User: The target is Carboxypeptidase regulatory-like domain-containing protein.

Target sequence: MHTESHYRSRLGGAGFAWGVALAMTLLMVGCGNEGPARQPISGVITLDGKPLPSGSVTFAPLDGTTAATAEIRDGAYRIGRSEGPAPGRYQVEINAVKPTGKRIKHPDLPSETIEEVRNVIPTSYNVETQLAIVVTPDGENAFPFELTTPRRAASRTRRR

Starting minibinder: SARPYYRFMYFLYLQFLQYLDEGEYSKARKILKRFERFYRFFKRRYRDDDDDSDLFLRRFRRMYRYMRRLMRRYMRRRLRRR

Predicted starting complex, target first:
């Protein structure tokens, strides 16, 4: 019993273990919809074999509560750990726009107009997306996307 | 940062307007539901994060209300013709 200070020094390690356990317990109690820690994610995106110069990629959770979005620059996207998705399953939506030359009503300022833009990415990669990934805590989370326009799919009738 | 997320939500809004103009009301409704879903994700991620996030939340709320009004207007016209 007179080694109590020595036990307390050794309990410094045990206190660390209890501190870790309490932190894990608090995370479980406090993490109703938040889930595990965020992960980095990155990749390259091509459209018809060429790097997509600009746009956005969005990761919509299938089984979680976090979404993540990155800009596409020079055919690449990257989201660091602090902004990235939690581990889980995600649908992927990819969008890129070009100006049409028209002006339309401003979304925030009803008395103003803005430049109209058209999404140049086929709806099969955004509204009707079948793109999906799994983010893992130990993985690279590097996901390339090779997109094609419908004109190549439409050439099917010419084969026949 | 929240800027790429705002740009994505803006793309949804523009796609909604295009589908309405084309008479694609089923697709427009799909976009409206997705806009609301991503608006909720944004709130959970960025609520009270910074001034830009608060501005974006206000803009998304205005867009959402406007999209709902347009959807109801077009649906009423469609029902009257039937």
């Amino acid at each position: 019993m007179h080694t109590e200070s020595h036990y307390r020094s050794r309990l410094g390690g045990a206190g660390f273990a209890w501190g870790v356990a309490l932190a894990m317990t608090l995370l479980m109690v406090g993490c109703g919809n938040e889930g595990p820690a965020r992960q980095p994610i990155s990749g390259v995106i091509t459209l018809d074999g060429k790097p997509l110069p600009s746009g956005s990629v969005t990761f919509a959770p299938l089984d979680g509560t976090t979404a993540a979005t990155a800009e596409i620059r020079d055919g690449a996207y990257r989201i660091g750990r602090s902004e990235g998705p939690a581990p889980g399953r995600y649908q992927v939506e990819i969008n890129a726009v070009k100006p049409t030359g028209k002006r339309i009503k401003h979304p925030d300022l009803p008395s103003e107009t803005i430049e109209e833009v058209r999404n140049v990415i086929p709806t099969s990669y955004n509204v009707e997306t079948q793109l999906a990934i799994v983010v893992t805590p130990d993985g690279e989370n590097a996901f390339p996307f090779e997109l094609t326009t419908p004109r190549r799919a439409a050439s099917r009738t010419r084969r026949r | 940062s929240a800027r790429p997320y705002y740009r994505f939500m803006y793309f949804l809004y523009l796609q909604f307007l295009q589908y309405l103009d084309e008479g694609e009301y089923s697709k427009a409704r799909k976009i409206l539901k997705r806009f609301e879903r991503f608006y909720r994700f944004f709130k959970r991620r960025y609520r009270d994060d910074d001034d830009d996030s608060d501005l974006f939340l206000r803009r998304f709320r205005r867009m959402y209300r406007y999209m709902r009004r347009l959807m109801r207007r077009y649906m009423r016209r469609r029902l009257r013709r039937r």

Model: Every structure and binding outcome here comes from computation, not measurement.

User: In which direction does P4→A/L17→I push binding?

Model: Nowhere, by prediction, so the starting design remains the reference, our best so far. In the binder's first helix, P4 lies against target T69, A70 and E71, while alanine keeps only T69. L17 merely grazes target I104, and isoleucine finds no steady partner.

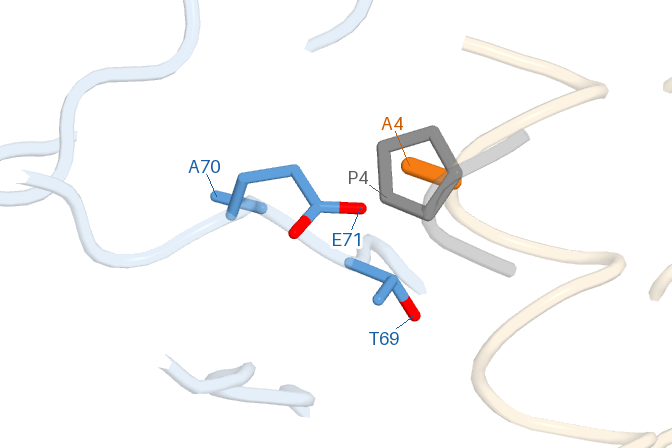
P4→A beside target T69, A70 and E71, with the old side chain gray, the new one orange and target residues blue. Only one of the repeated predictions is pictured each time, with dashes for its possible hydrogen bonds; the discussion ignores those that don't recur across predictions.

User: Does F38→Y enhance binding?

Model: Yes, it enhances predicted binding and becomes the reference. This second-helix ring still rests on target T58, A60, A67 and E93, and its new hydroxyl hydrogen-bonds to E93. Adding a polar bond while preserving the packing probably explains the gain.

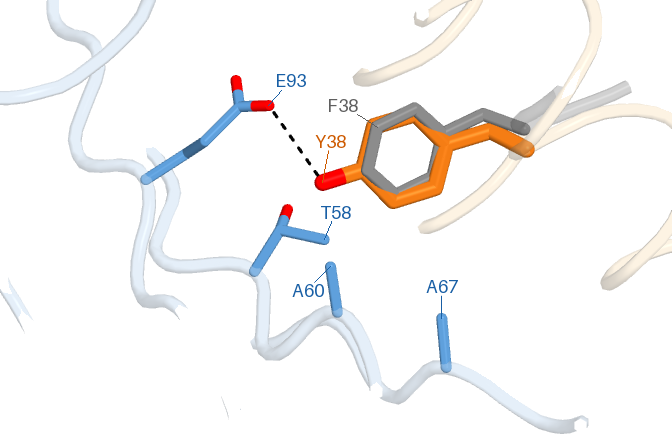
F38→Y with target T58, A60, A67 and E93.

User: I need a binder at least as good as the reference. Does R7→H clear that bar?

Model: No, it is predicted to fall short. R7, in the first helix, packs against target E71 and forms a salt bridge with it. Histidine, shorter and mostly uncharged, holds no steady contact, which may contribute to the drop.

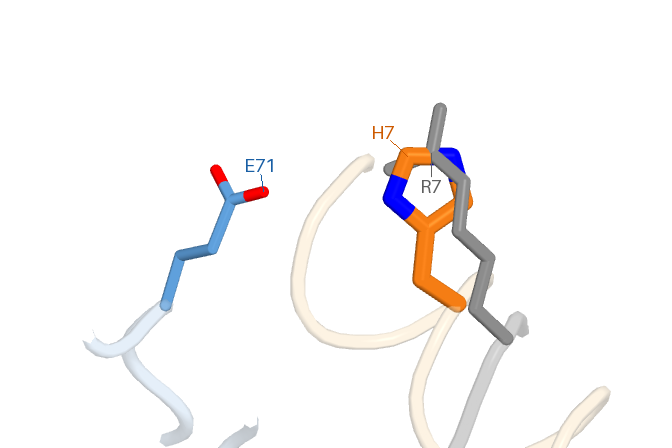
R7→H near target E71.

User: What happens to binding with Y13→E/I31→M?

Model: Predicted binding deteriorates sharply. In the reference, Y13 lies on target P107 and I31 brushes target V127. The variant has no reliable modelled pose, so its contacts are unknown and neither mutation can be singled out.

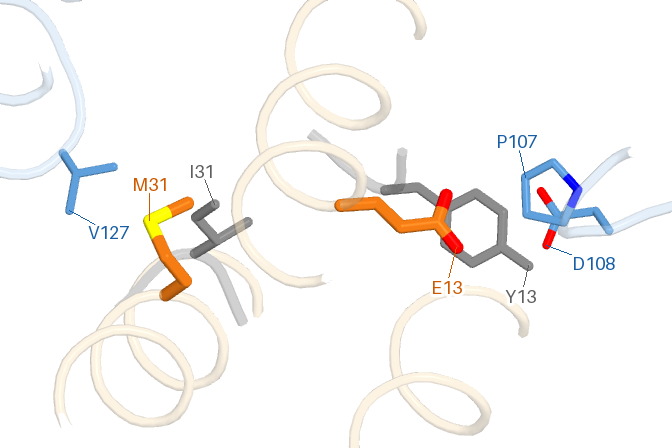
Y13→E/I31→M with target P107, D108 and V127.

User: Which way does F41→Y/R44→Y move binding?

Model: It is expected to stay put. F41, in the second helix, covers target P61, T65, T66 and A67, and tyrosine retains all but T66. Y44 still leans on T65 but lacks arginine's hydrogen bond to it. Keeping a ring at 41 may preserve the fit.

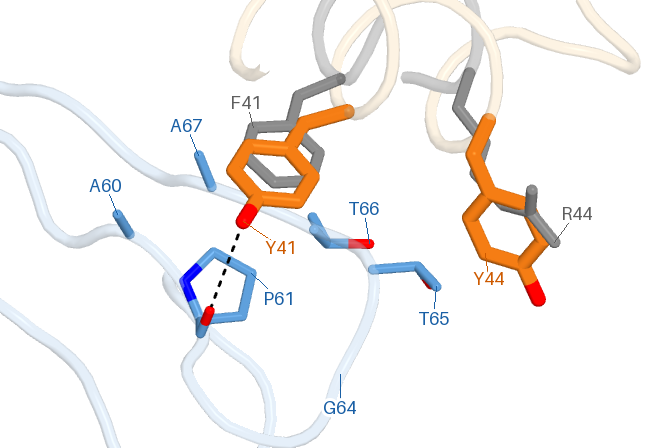
F41→Y/R44→Y against target P61, T65, T66 and A67.

User: Does F41→Q strengthen binding?

Model: No, it greatly reduces predicted binding. Glutamine loses target P61 and only skims T65, T66 and A67. This lone mutation suggests that the target loop needs a broad ring, which a flexible polar chain cannot replace.

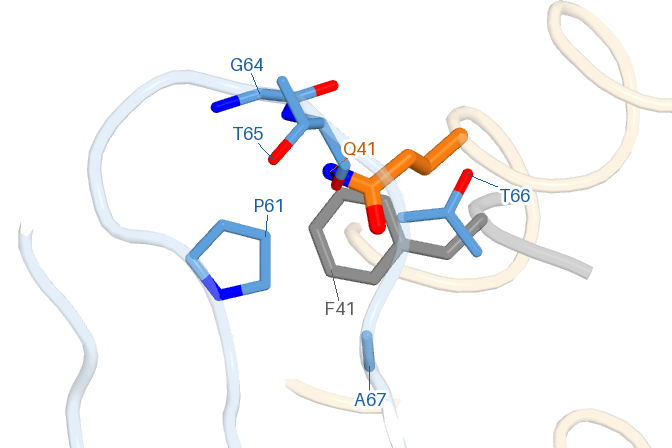
F41→Q beside target P61, T65, T66 and A67.

User: Is F11→Y/I31→F at least as good as the reference?

Model: No, the prediction puts it below. F11, in the first helix, touches target N95, V97 and N119; tyrosine trades N119 for G55 and S56. F31 sits more firmly on target V127 than isoleucine does. These contacts do not explain the decline.

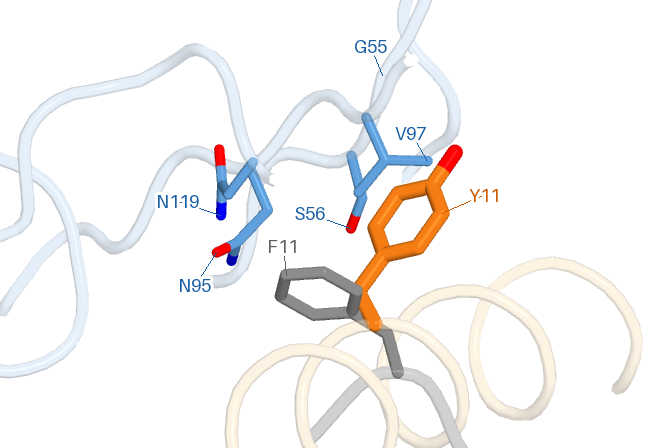
F11→Y with target G55, S56, N95, V97 and N119.

User: What becomes of binding with R7→Y/F11→N?

Model: Predicted binding stays level. Y7 loses target E71, and N11 keeps only target V97. The binder shifts, however, and its Q15 gains a hydrogen bond to target N119. New contacts may compensate, so the E71 salt bridge appears dispensable in this combination.

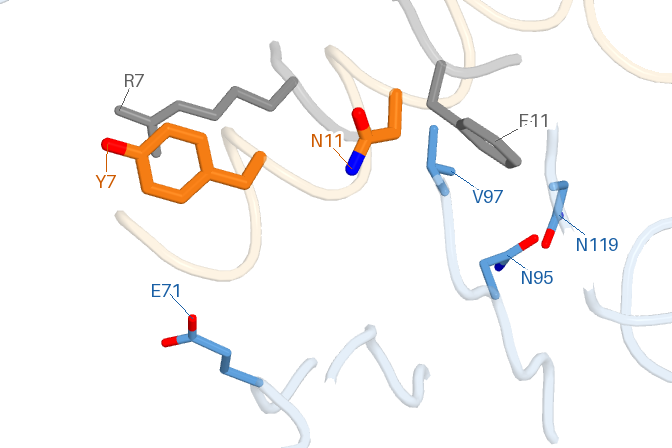
R7→Y/F11→N with target E71, N95, V97 and N119.

User: Where does R44→A/R45→W push binding?

Model: Nowhere, according to the prediction. Late in the second helix, A44 gives up the hydrogen bond to target T65 and hardly reaches it. W45 packs on target R38 as arginine does, without the like-charge repulsion. The effects may cancel, or both may be small.

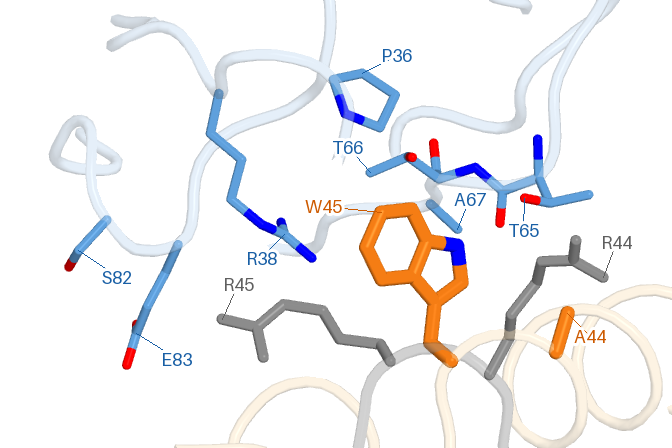
R44→A/R45→W near target R38, T65 and E83.

User: Does R7→N/F41→E improve binding?

Model: No, modelled binding is far weaker, and the pose shifts. N7 loses target E71. E41 touches target T66 and A67 and hydrogen-bonds to the A67 backbone, but leaves P61 and T65. Losing the ring is a plausible cause, given F41→Q, though both mutations could contribute.

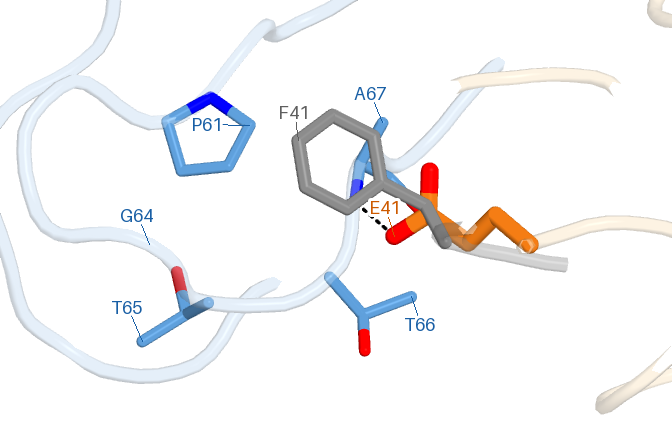
F41→E beside target P61, T65, T66 and A67.

User: Does Y5→T/K30→L at least match the reference?

Model: No, it is expected to fall short. Small T5 loses tyrosine's contact with target A67. In the second helix, L30 still meets target V127 but cannot form lysine's salt bridge to target E128. The binder also shifts, and either loss could matter.

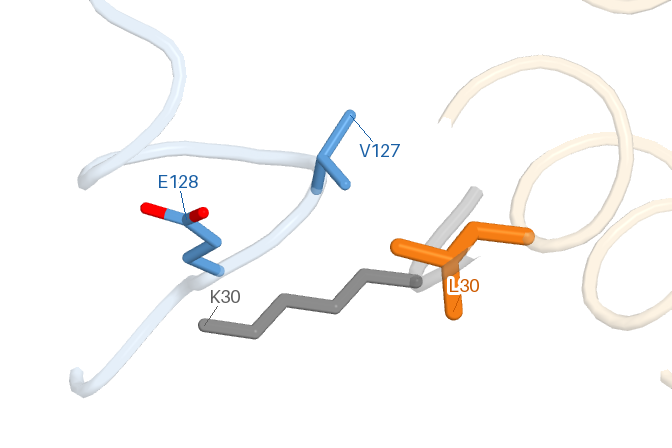
K30→L with target V127 and E128.

User: What happens to binding when the binder carries S1→E/Y46→F?

Model: It deteriorates greatly in the prediction. Both loop residues meet target E83: S1 through a backbone hydrogen bond, Y46 only faintly. Neither replacement holds a steady contact. Putting an acid near E83 and removing a hydroxyl could each be unfavorable.

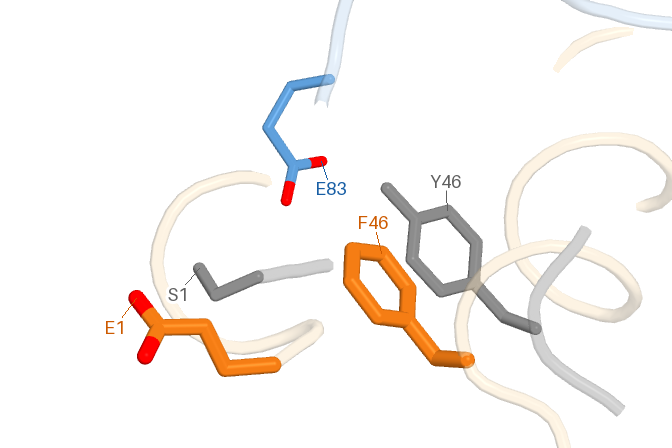
S1→E/Y46→F around target E83.

User: In which direction does Y5→W/L57→R push binding?

Model: Upward, by prediction, and this step becomes the reference. The larger W5 ring spans target A67 and T69, where tyrosine meets only A67. Position 57, in the third helix, has no steady target contact either way. Broader packing is a plausible reason, but the gain belongs to the pair.

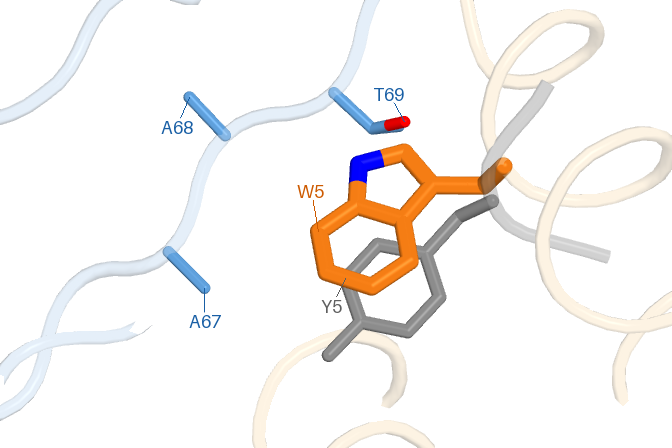
Y5→W along target A67, A68 and T69.

User: Does F41→E/Y46→F enhance binding?

Model: No, it reduces predicted binding severely, and the binder shifts. E41 retains just a glancing touch on target A67 out of the ring's whole patch. F46 cannot make the hydrogen bond that Y46 now forms with target E83. Both mutations also appear in earlier large drops.

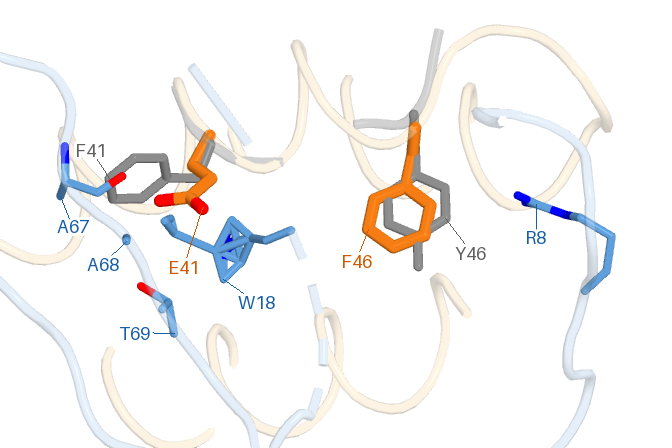
F41→E/Y46→F with target R8, W18, A67, A68 and T69, the old binder laid onto the new pose.

User: Is F11→E/K27→E good enough to equal the reference?

Model: Yes, it is predicted to match it, so the reference stays. E11 keeps target V97 but loses N95. E27, in the second helix, gives up lysine's faint contacts with target T123, V127 and E128. Binder K30 also loses its salt bridge to E128, so that pairing seems not to be essential.

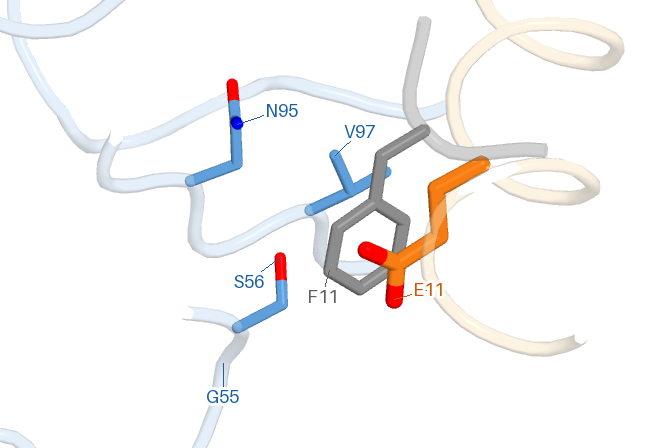
F11→E with target G55, S56, N95 and V97.

User: What happens to binding with R7→H on the present reference?

Model: Predicted binding deteriorates again. Here R7 packs on target E71 without a salt bridge, and histidine hydrogen-bonds to E71 instead. Farther off, binder K30 and R34 lose polar bonds to target E128 and V127. The local contacts give no clear explanation.

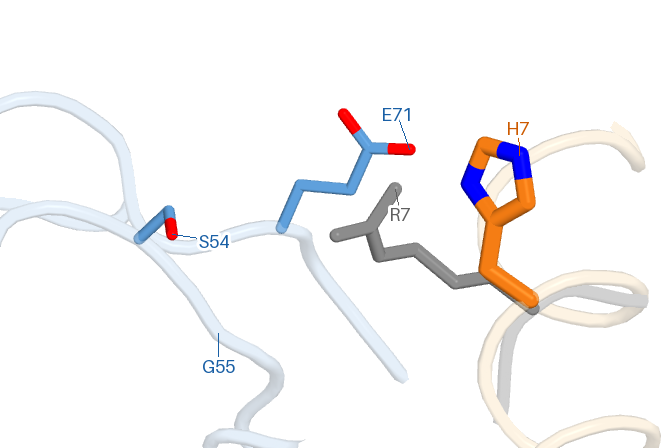
R7→H near target S54, G55 and E71.

User: Which way does F11→I/R73→K move binding?

Model: Upward in the prediction, making it the reference. I11 touches target N95 and V97 just as phenylalanine does, and third-helix position 73 has no steady target contact before or after. A compact, branched side chain might suit these strand residues, but the contacts neither explain the gain nor assign it to one mutation.

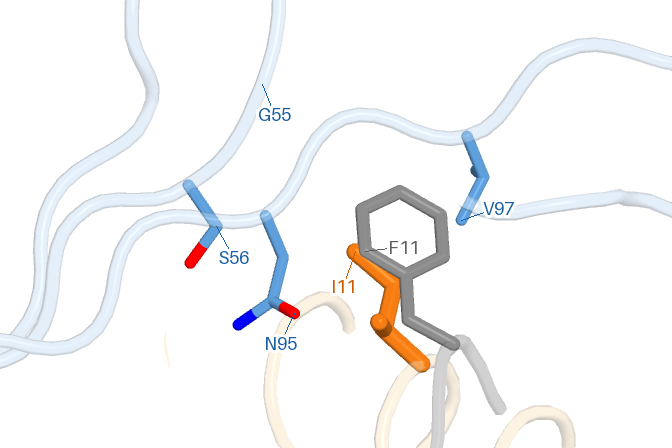
F11→I with target G55, S56, N95 and V97.

User: Which design is best overall?

Model: The one carrying Y5→W/F11→I/F38→Y/L57→R/R73→K. It is predicted to bind far better than the starting design, with a confidently modelled interface.

Final sequence: SARPWYRFMYILYLQFLQYLDEGEYSKARKILKRFERYYRFFKRRYRDDDDDSDLFRRRFRRMYRYMRRLMRKYMRRRLRRR

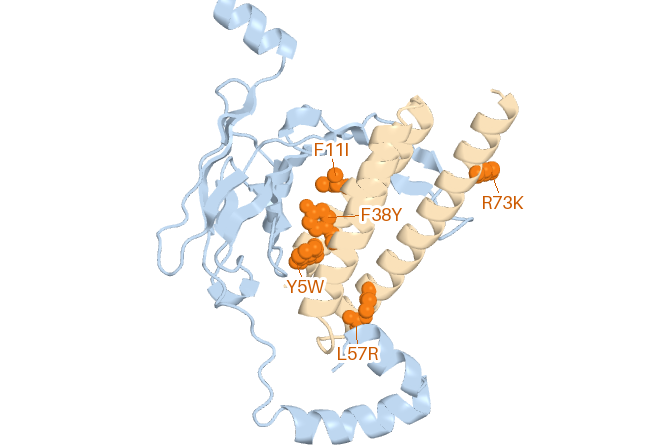
The final complex, with the target pale blue, the binder pale orange and side chains that differ from the start as orange spheres.

User: What does this target want from a binder?

Model: The predictions most clearly favor two rings on the second helix: tyrosine at 38, packing on target T58 and A60 while bonding to E93, and phenylalanine or tyrosine at 41, covering target P61, T65 and A67. Binder R34 and R37 add bonds to target E93 and the P61 backbone, though neither is varied.

On the first helix, they favor tryptophan at 5 against target A67 and T69, and isoleucine at 11 against target N95 and V97, each supported only as part of a pair. Position 11 also tolerates polar residues in some combinations, and 44 and 45 seem permissive.

The predictions argue against glutamine or glutamate at 41 and histidine at 7. More tentatively, since the evidence comes from paired mutations, they favor keeping Y13 on target P107, K30 and I31 by target V127, and S1 and Y46 near target E83.